# Fitting a nanobody to a PqqD family protein

The target is a PqqD family protein from an unclassified Raineyella, and the sequence used here may be just one domain of it. The binding site is largely helical, with a short strand and a loop alongside. The binder is a 115-residue nanobody.

Target sequence: MTTTQPRRVTRVEPVDRLELDDGVLLLYDRTVIRLTDLGRAVVEMCEQPLTEAEIAERLAAEFGEPPEGGLLEATHRLVEDLLSGDVLRRAEGRR

Starting nanobody: EVQLVESGGGLVQTGDSLRLSCAASGSISDYPLVAWFRQAPGKQRELVARVIGRTGKYYADFAKVRFTISRDTAKQTVYLQMSSLRPEDTAVYYCAVGNPFGKYWGQGTQVTVSS

Predicted structure:
Amino acid sequence: MTTTQPRRVTRVEPVDRLELDDGVLLLYDRTVIRLTDLGRAVVEMCEQPLTEAEIAERLAAEFGEPPEGGLLEATHRLVEDLLSGDVLRRAEGRR
Amino acid sequence: EVQLVESGGGLVQTGDSLRLSCAASGSISDYPLVAWFRQAPGKQRELVARVIGRTGKYYADFAKVRFTISRDTAKQTVYLQMSSLRPEDTAVYYCAVGNPFGKYWGQGTQVTVSS
Repeated sequence: MTTTQPRRVTRVEPVDRLELDDGVLLLYDRTVIRLTDLGRAVVEMCEQPLTEAEIAERLAAEFGEPPEGGLLEATHRLVEDLLSGDVLRRAEGRR
Repeated sequence: EVQLVESGGGLVQTGDSLRLSCAASGSISDYPLVAWFRQAPGKQRELVARVIGRTGKYYADFAKVRFTISRDTAKQTVYLQMSSLRPEDTAVYYCAVGNPFGKYWGQGTQVTVSS
């Protein structure tokens, strides 16, 4: 009977950032993380907590329409990558 | 690691069509992003088209009408169909696949469009 609840993710705020031609460098306390434009776009959206469905919708609006599906699956992989890199975190139970 | 091999470039005339192929040595499904870029002599590399997942497509303004990115998941291959080619399309065309942290590039294929 376990159901999947929509998870919200939000960005982990960096100490500083440096814009690159094709991405961004994010400075954290003891690490520097380089993101591509794709990673940058997701992180910028996630200033406020968003679900993966909301992220996918915004990616489609910015990067193209997904007539055959598959964008949600790709969005999930992007989000999982960013979570594992500690660039995003799960937001607790609210928007 | 993935290796990418582009093919299908060559010398063509203004108005011609050309299809570029990018064959991956592994599963493209491991990479949410696949893309084509180009670099003309003396210019910076620029995006031509990208796909996020299977269907989320984006085209640079110069490519929106004339170029089509597609993929064949059974063959682990990405294509760039180019039509109505112009001399300003002369460049080395690169295939790339990527995730939020990095991209892997092919060696490129030369496209030369004569006037």

Residues are numbered sequentially along each chain, without an antibody numbering scheme. At the start, the nanobody's CDR3 loop meets the target's strand (I33 to T36) and helix residues L78, D81 and L82. CDR2 lies near the target's F63 and L71, and CDR1 near its R77.

All structures and binding effects described here come from a predictive model, not from experiments. Each mutant alters the nanobody and is compared with the running best, which at first is the starting design.

## 1. What does P100→L do in CDR3?

Prediction: The mutant scores below the starting design. P100 rests against the target's L78, D81 and L82 while its backbone hydrogen-bonds to T36. With leucine, the model cannot settle on a binding pose. The longer side chain may not fit where the backbone runs so close to the target.

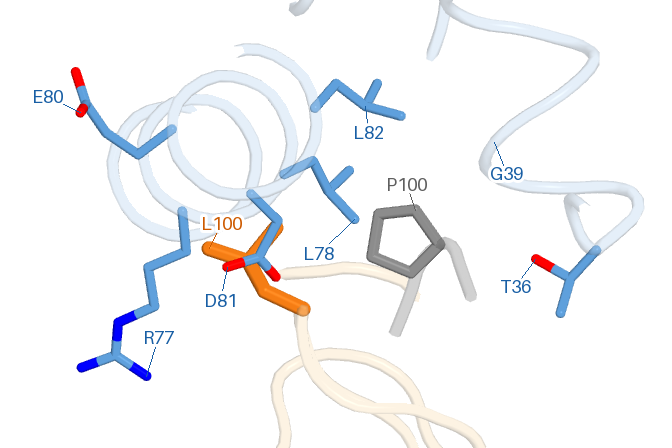
P100→L overlaid on the earlier design's pose, with the old side chain gray, the new one orange, and target residues including T36, L78 and L82 blue. Throughout, dashed lines are the polar contacts of just the one model drawn; the text goes by what most predictions agree on, which may be fewer bonds.

## 2. How does G98→E fare in CDR3?

Prediction: Binding is predicted to improve greatly, and this mutant becomes the running best. Glycine makes no consistent contact. Glutamate lies against the target's T36 and L38, hydrogen-bonding to T36 and to the L38 backbone. A target helix begins here, and the exposed backbone NH groups at the start of a helix are natural partners for a carboxylate, which probably explains the gain.

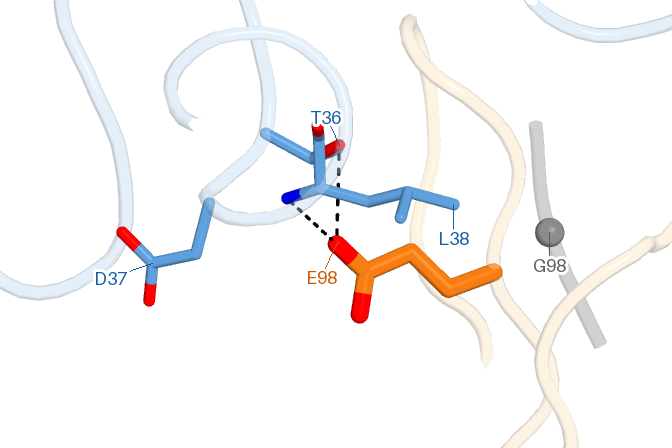
G98→E with target residues T36, D37 and L38.

## 3. What comes of R54→P/P100→A/G102→D?

Prediction: The trio scores above the running best and replaces it. In CDR2, proline settles against the target's G70, which arginine only grazed. In CDR3, A100 keeps the backbone bonds to T36 and the contact with L82 but gives up L78 and D81. D102, like the glycine before it, hardly reaches T36. No one mutation can be credited, though position 100 evidently accepts alanine.

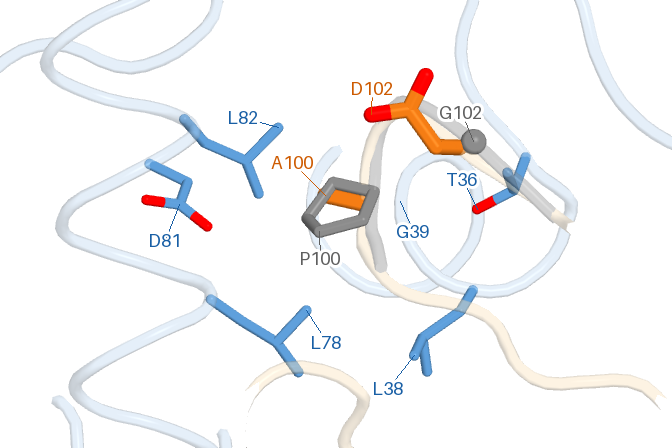
P100→A and G102→D near the target's T36, L78, D81 and L82.

## 4. What happens with E98→K/D102→E?

Prediction: This pair is predicted to impair binding. K98 still lies against the target's T36 and L38 and forms a salt bridge with D37, and the nanobody's K103 gains another with the target's D22. But glutamate's hydrogen bonds to T36 and to the backbone of D37 and L38 disappear. Position 102 remains peripheral, so those lost bonds are the likelier cause.

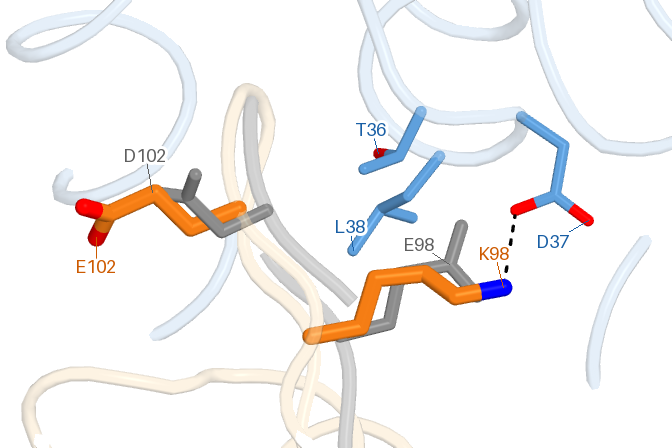
E98→K and D102→E beside the target's T36, D37 and L38.

## 5. And E98→I on its own?

Prediction: Isoleucine scores below glutamate. It preserves the packing against the target's T36 and L38, but its side chain cannot hydrogen-bond. As a lone mutation, it is good evidence that filling the space is only part of E98's job and that the polar tip matters.

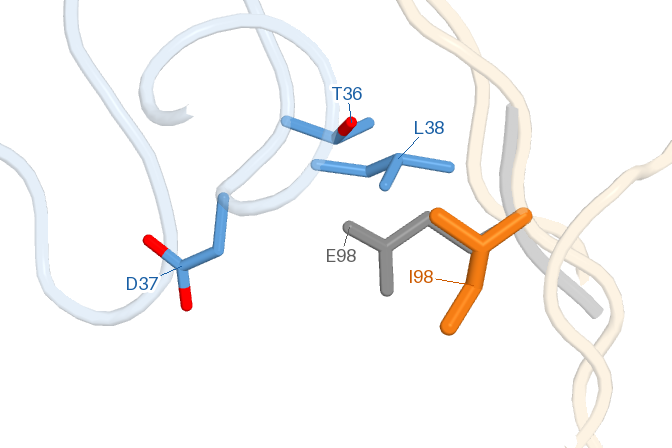
E98→I with the target's T36, D37 and L38.

## 6. What is the effect of P32→I in CDR1?

Prediction: The mutant scores about level with the running best, so proline stays. Isoleucine keeps proline's contacts with the target's A74 and L78 and also reaches L38. Both residues suit this nonpolar surface, and the added contact brings no clear benefit.

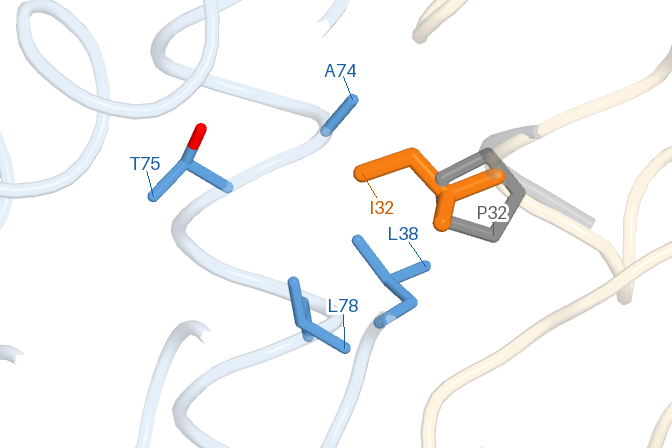
P32→I among target residues L38, A74 and L78.

## 7. Where does S29→D/G53→A/E98→N land?

Prediction: It lands far below the running best. In CDR1, D29 retains serine's backbone hydrogen bond to the target's R77. In CDR2, A53 packs against G70 and L71, where glycine made only glancing contact. N98, however, loses glutamate's hydrogen bonds and scarcely meets T36 or L38. Asparagine is shorter and uncharged, making it the main suspect, although the other mutations may contribute.

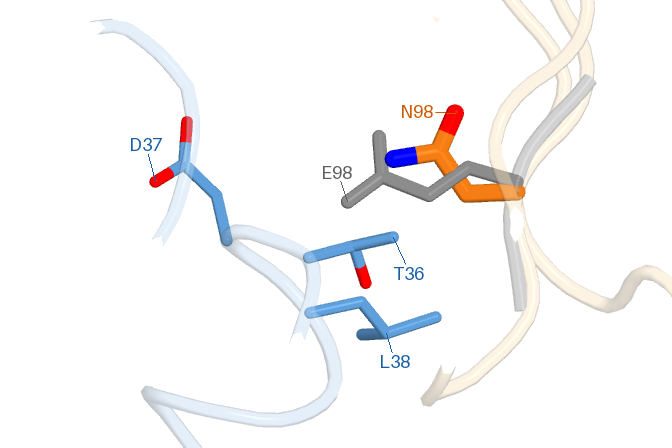
E98→N next to the target's T36, D37 and L38.

## 8. How about L33→M/N99→L/F101→I?

Prediction: Together they are predicted to impair binding severely. In CDR1, M33 trades the target's F63 for L38. In CDR3, L99 keeps the backbone bond to T36, while I101 holds on to I33, D81 and L82 but loses L35.

The effects spread. The nanobody's E98 lets go of T36 and its R50 stops packing against F63. New contacts form with the target's R77 and D81, including backbone bonds to D81, but they apparently cannot compensate for the disturbed interface.

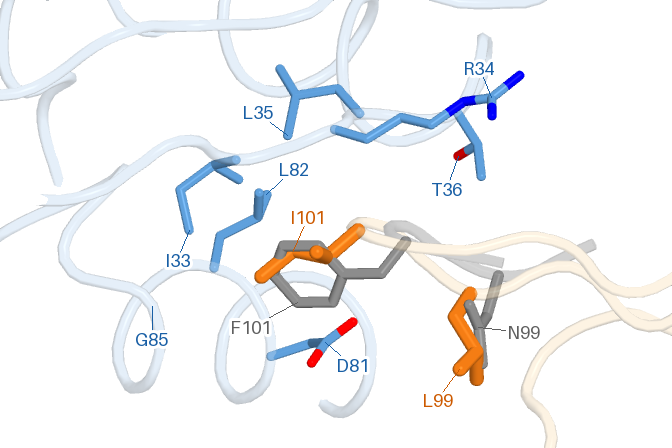
F101→I and N99→L near the target's I33, L35, T36, D81 and L82.

## 9. What follows from R50→Y/F101→S?

Prediction: The pair scores far below the running best. In CDR2, Y50 still leans on the target's F63 but lacks arginine's hydrogen bond to its backbone. The bigger contact change is at 101. Phenylalanine spans the target's strand (I33, L35) and helix (D81, L82), whereas small, polar serine only skims the strand. Uncovering that mostly hydrophobic patch probably accounts for much of the drop.

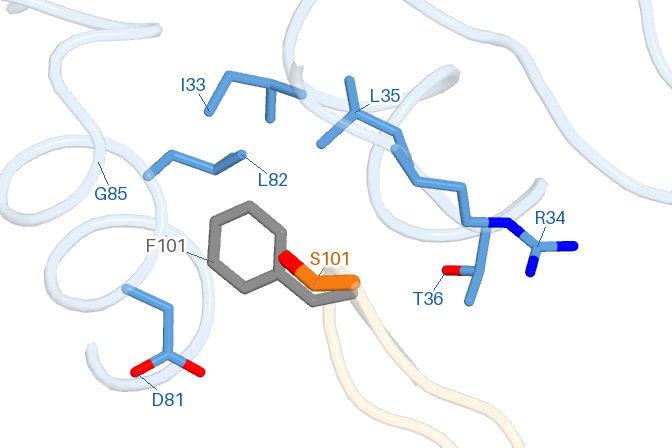
F101→S with target residues I33, L35, D81 and L82.

## 10. What does I52→A/G56→A do in CDR2?

Prediction: Binding is predicted to be impaired. I52 nestles into a hydrophobic cluster formed by the target's L59, F63 and L71, and alanine reaches only F63. A56 picks up L71, but its methyl group seems a poor replacement for the lost isoleucine bulk.

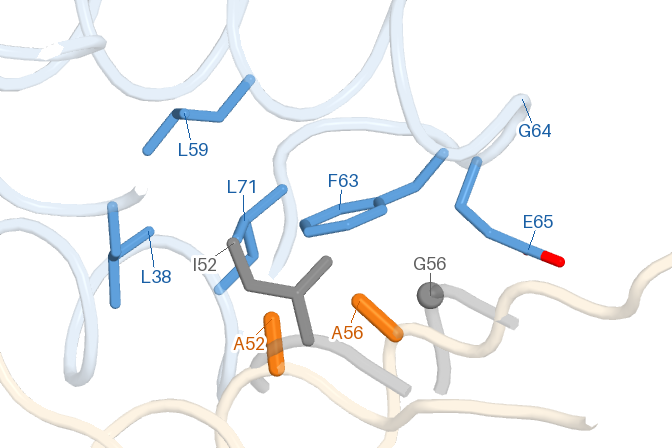
I52→A and G56→A by the target's L59, F63 and L71.

## 11. How does D30→N/G56→R/F101→L compare?

Prediction: It scores far below the running best. In CDR1, the salt bridge from D30 to the target's R77 becomes an ordinary hydrogen bond. R56 just brushes E65. L101, although hydrophobic, loses phenylalanine's packing and only skims the target's strand. This suggests that the ring's size and shape matter, but the lost charge at 30 could share the blame.

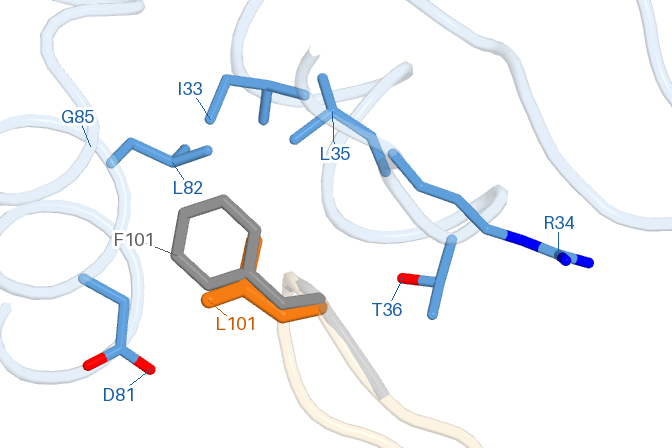
F101→L facing the target's I33, L35, D81 and L82.

## 12. What about S29→G/R50→V?

Prediction: These mutations are predicted to impair binding. G29 loses the backbone hydrogen bond to the target's R77, perhaps because glycine loosens the loop. V50 keeps contact with F63 but cannot bond to its backbone. Either loss could be responsible.

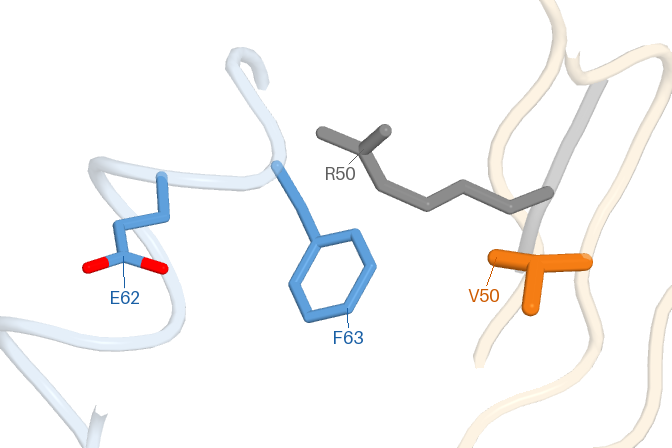
R50→V beside the target's E62 and F63.

## 13. What is the result of S29→Y/D30→L/F101→I?

Prediction: The mutant falls far below the running best. Y29 rests against the target's R77 in place of the backbone bond, and L30 gives up the salt bridge without finding another partner. I101 makes only faint contact, less than it did in mutant 8. The CDR1 and CDR3 contacts weaken together, so their costs cannot be separated.

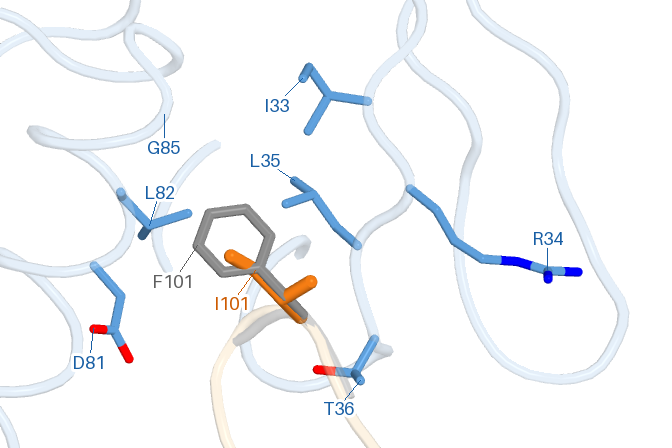
F101→I near the target's I33, L35, D81 and L82.

## 14. What happens with I52→E/P54→V/F101→S?

Prediction: The combination scores far below the running best and yields no reliable pose, so there are no new contacts to read. It puts a charge where I52 met the target's L59, F63 and L71, replaces the proline against G70, and removes the ring at 101. Disrupting both hydrophobic patches at once is a plausible cause.

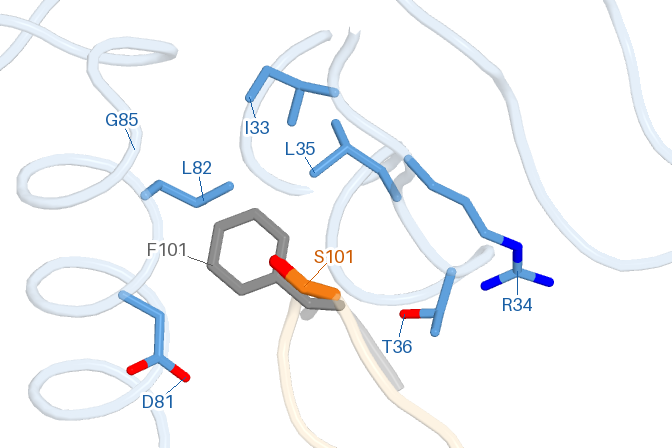
F101→S with the target's I33, L35, D81 and L82.

## 15. How does L33→H fare in CDR1?

Prediction: Histidine is predicted to impair binding. The nanobody's L33 packs against the target's F63, while H33 contacts L38 instead, the same switch methionine made in mutant 8. Leucine's shape and nonpolar surface probably suit this spot better than a polar ring does.

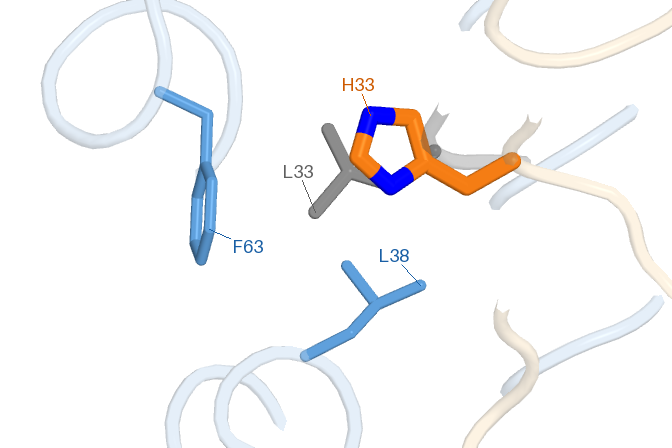
L33→H with target residues L38 and F63.

## 16. What does A100→H do in CDR3?

Prediction: It scores far below the running best. Alanine touches the target's L82 and bonds to T36 through its backbone, but with histidine no dependable pose emerges. Leucine behaved similarly in mutant 1. Since proline and alanine both fit, this position appears to have room only for a compact residue.

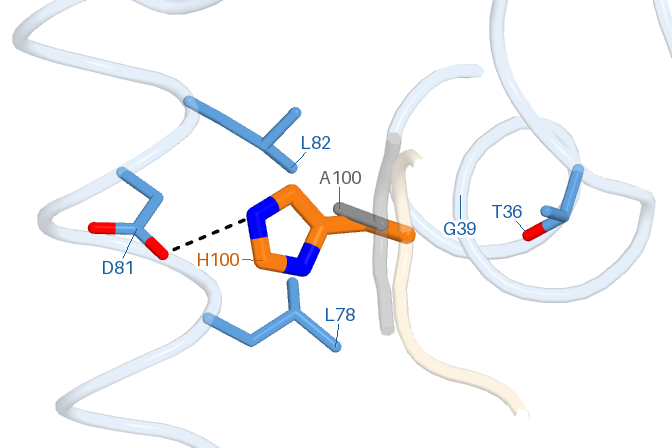
A100→H among the target's T36, L78, D81 and L82.

## 17. What comes of R50→K/G56→T in CDR2?

Prediction: The pair is predicted to improve binding and becomes the running best. K50 stays against the target's F63, though without arginine's hydrogen bond to the backbone. T56 now packs against F63 too, where glycine hovered at the edge. Fuller coverage of that ring may be the benefit, but neither mutation is tested alone. The lost bond is evidently dispensable here.

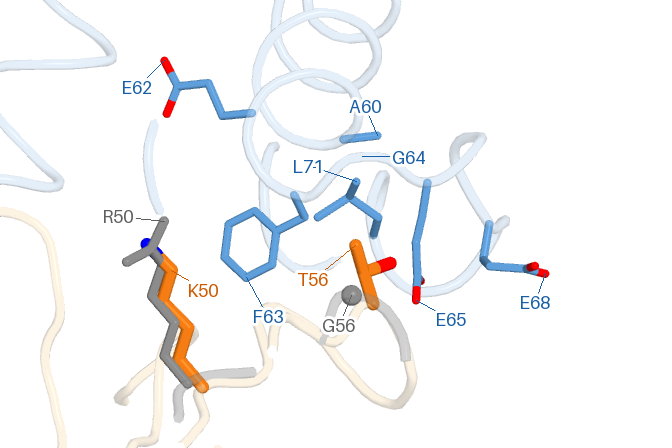
G56→T and R50→K near the target's F63, G64 and E65.

## 18. How does I52→Q/G53→P compare?

Prediction: This mutant scores far below the running best, and the model cannot place it with confidence. Glutamine brings a polar amide to the target's L59, F63 and L71 cluster. Proline restricts the backbone where a flexible glycine sat near G70 and A74. Either could plausibly unseat CDR2.

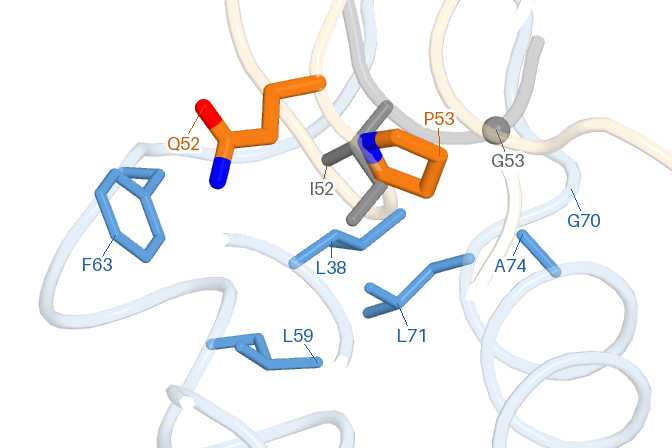
I52→Q and G53→P with the target's L59, F63, G70, L71 and A74.

## The resulting design

The best design overall is mutant 17, which carries R50→K/R54→P/G56→T/G98→E/P100→A/G102→D. It scores far above the starting nanobody, and its interface is predicted with confidence.

Final nanobody: EVQLVESGGGLVQTGDSLRLSCAASGSISDYPLVAWFRQAPGKQRELVAKVIGPTTKYYADFAKVRFTISRDTAKQTVYLQMSSLRPEDTAVYYCAVENAFDKYWGQGTQVTVSS

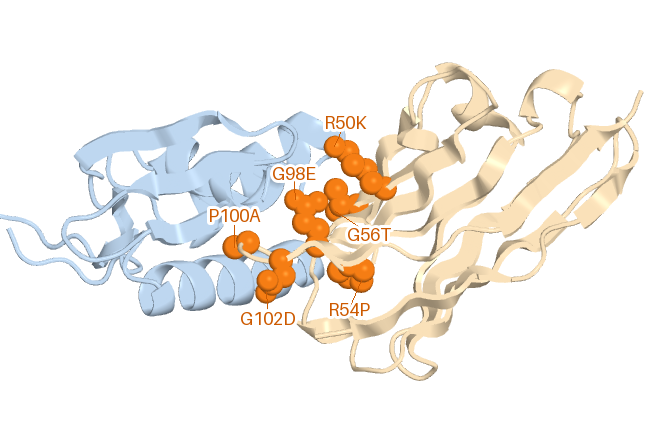
The final complex, with the target pale blue, the nanobody pale orange, and side chains that differ from the start as orange spheres.

## What this target wants from a binder

The predictions most clearly favor glutamate at nanobody position 98, hydrogen-bonding to the target's T36 and to the backbone of D37 and L38. Next to it, positions 99 and 100 hold T36 through their backbones, and 100 should stay compact, as alanine or proline. Phenylalanine is favored at 101, spanning the target's I33, L35, D81 and L82. Every replacement there scores far lower, though always alongside other mutations.

Around the target's F63, the predictions favor close nonpolar packing: isoleucine at nanobody position 52, which also reaches L59 and L71, leucine at 33, and the K50 and T56 pair, joined by Y58. At the edges, the nanobody's P54 rests on the target's G70 and its S29 bonds to R77, while position 32 takes proline or isoleucine equally well.

The changes to avoid, by these predictions, are bulk at 100, loss of the carboxylate at 98 or the ring at 101, histidine at 33, and small or polar residues at 52. Extra contacts alone are a poor guide, since even new salt bridges do not make up for losing the hydrogen bonds at the start of the target's helix.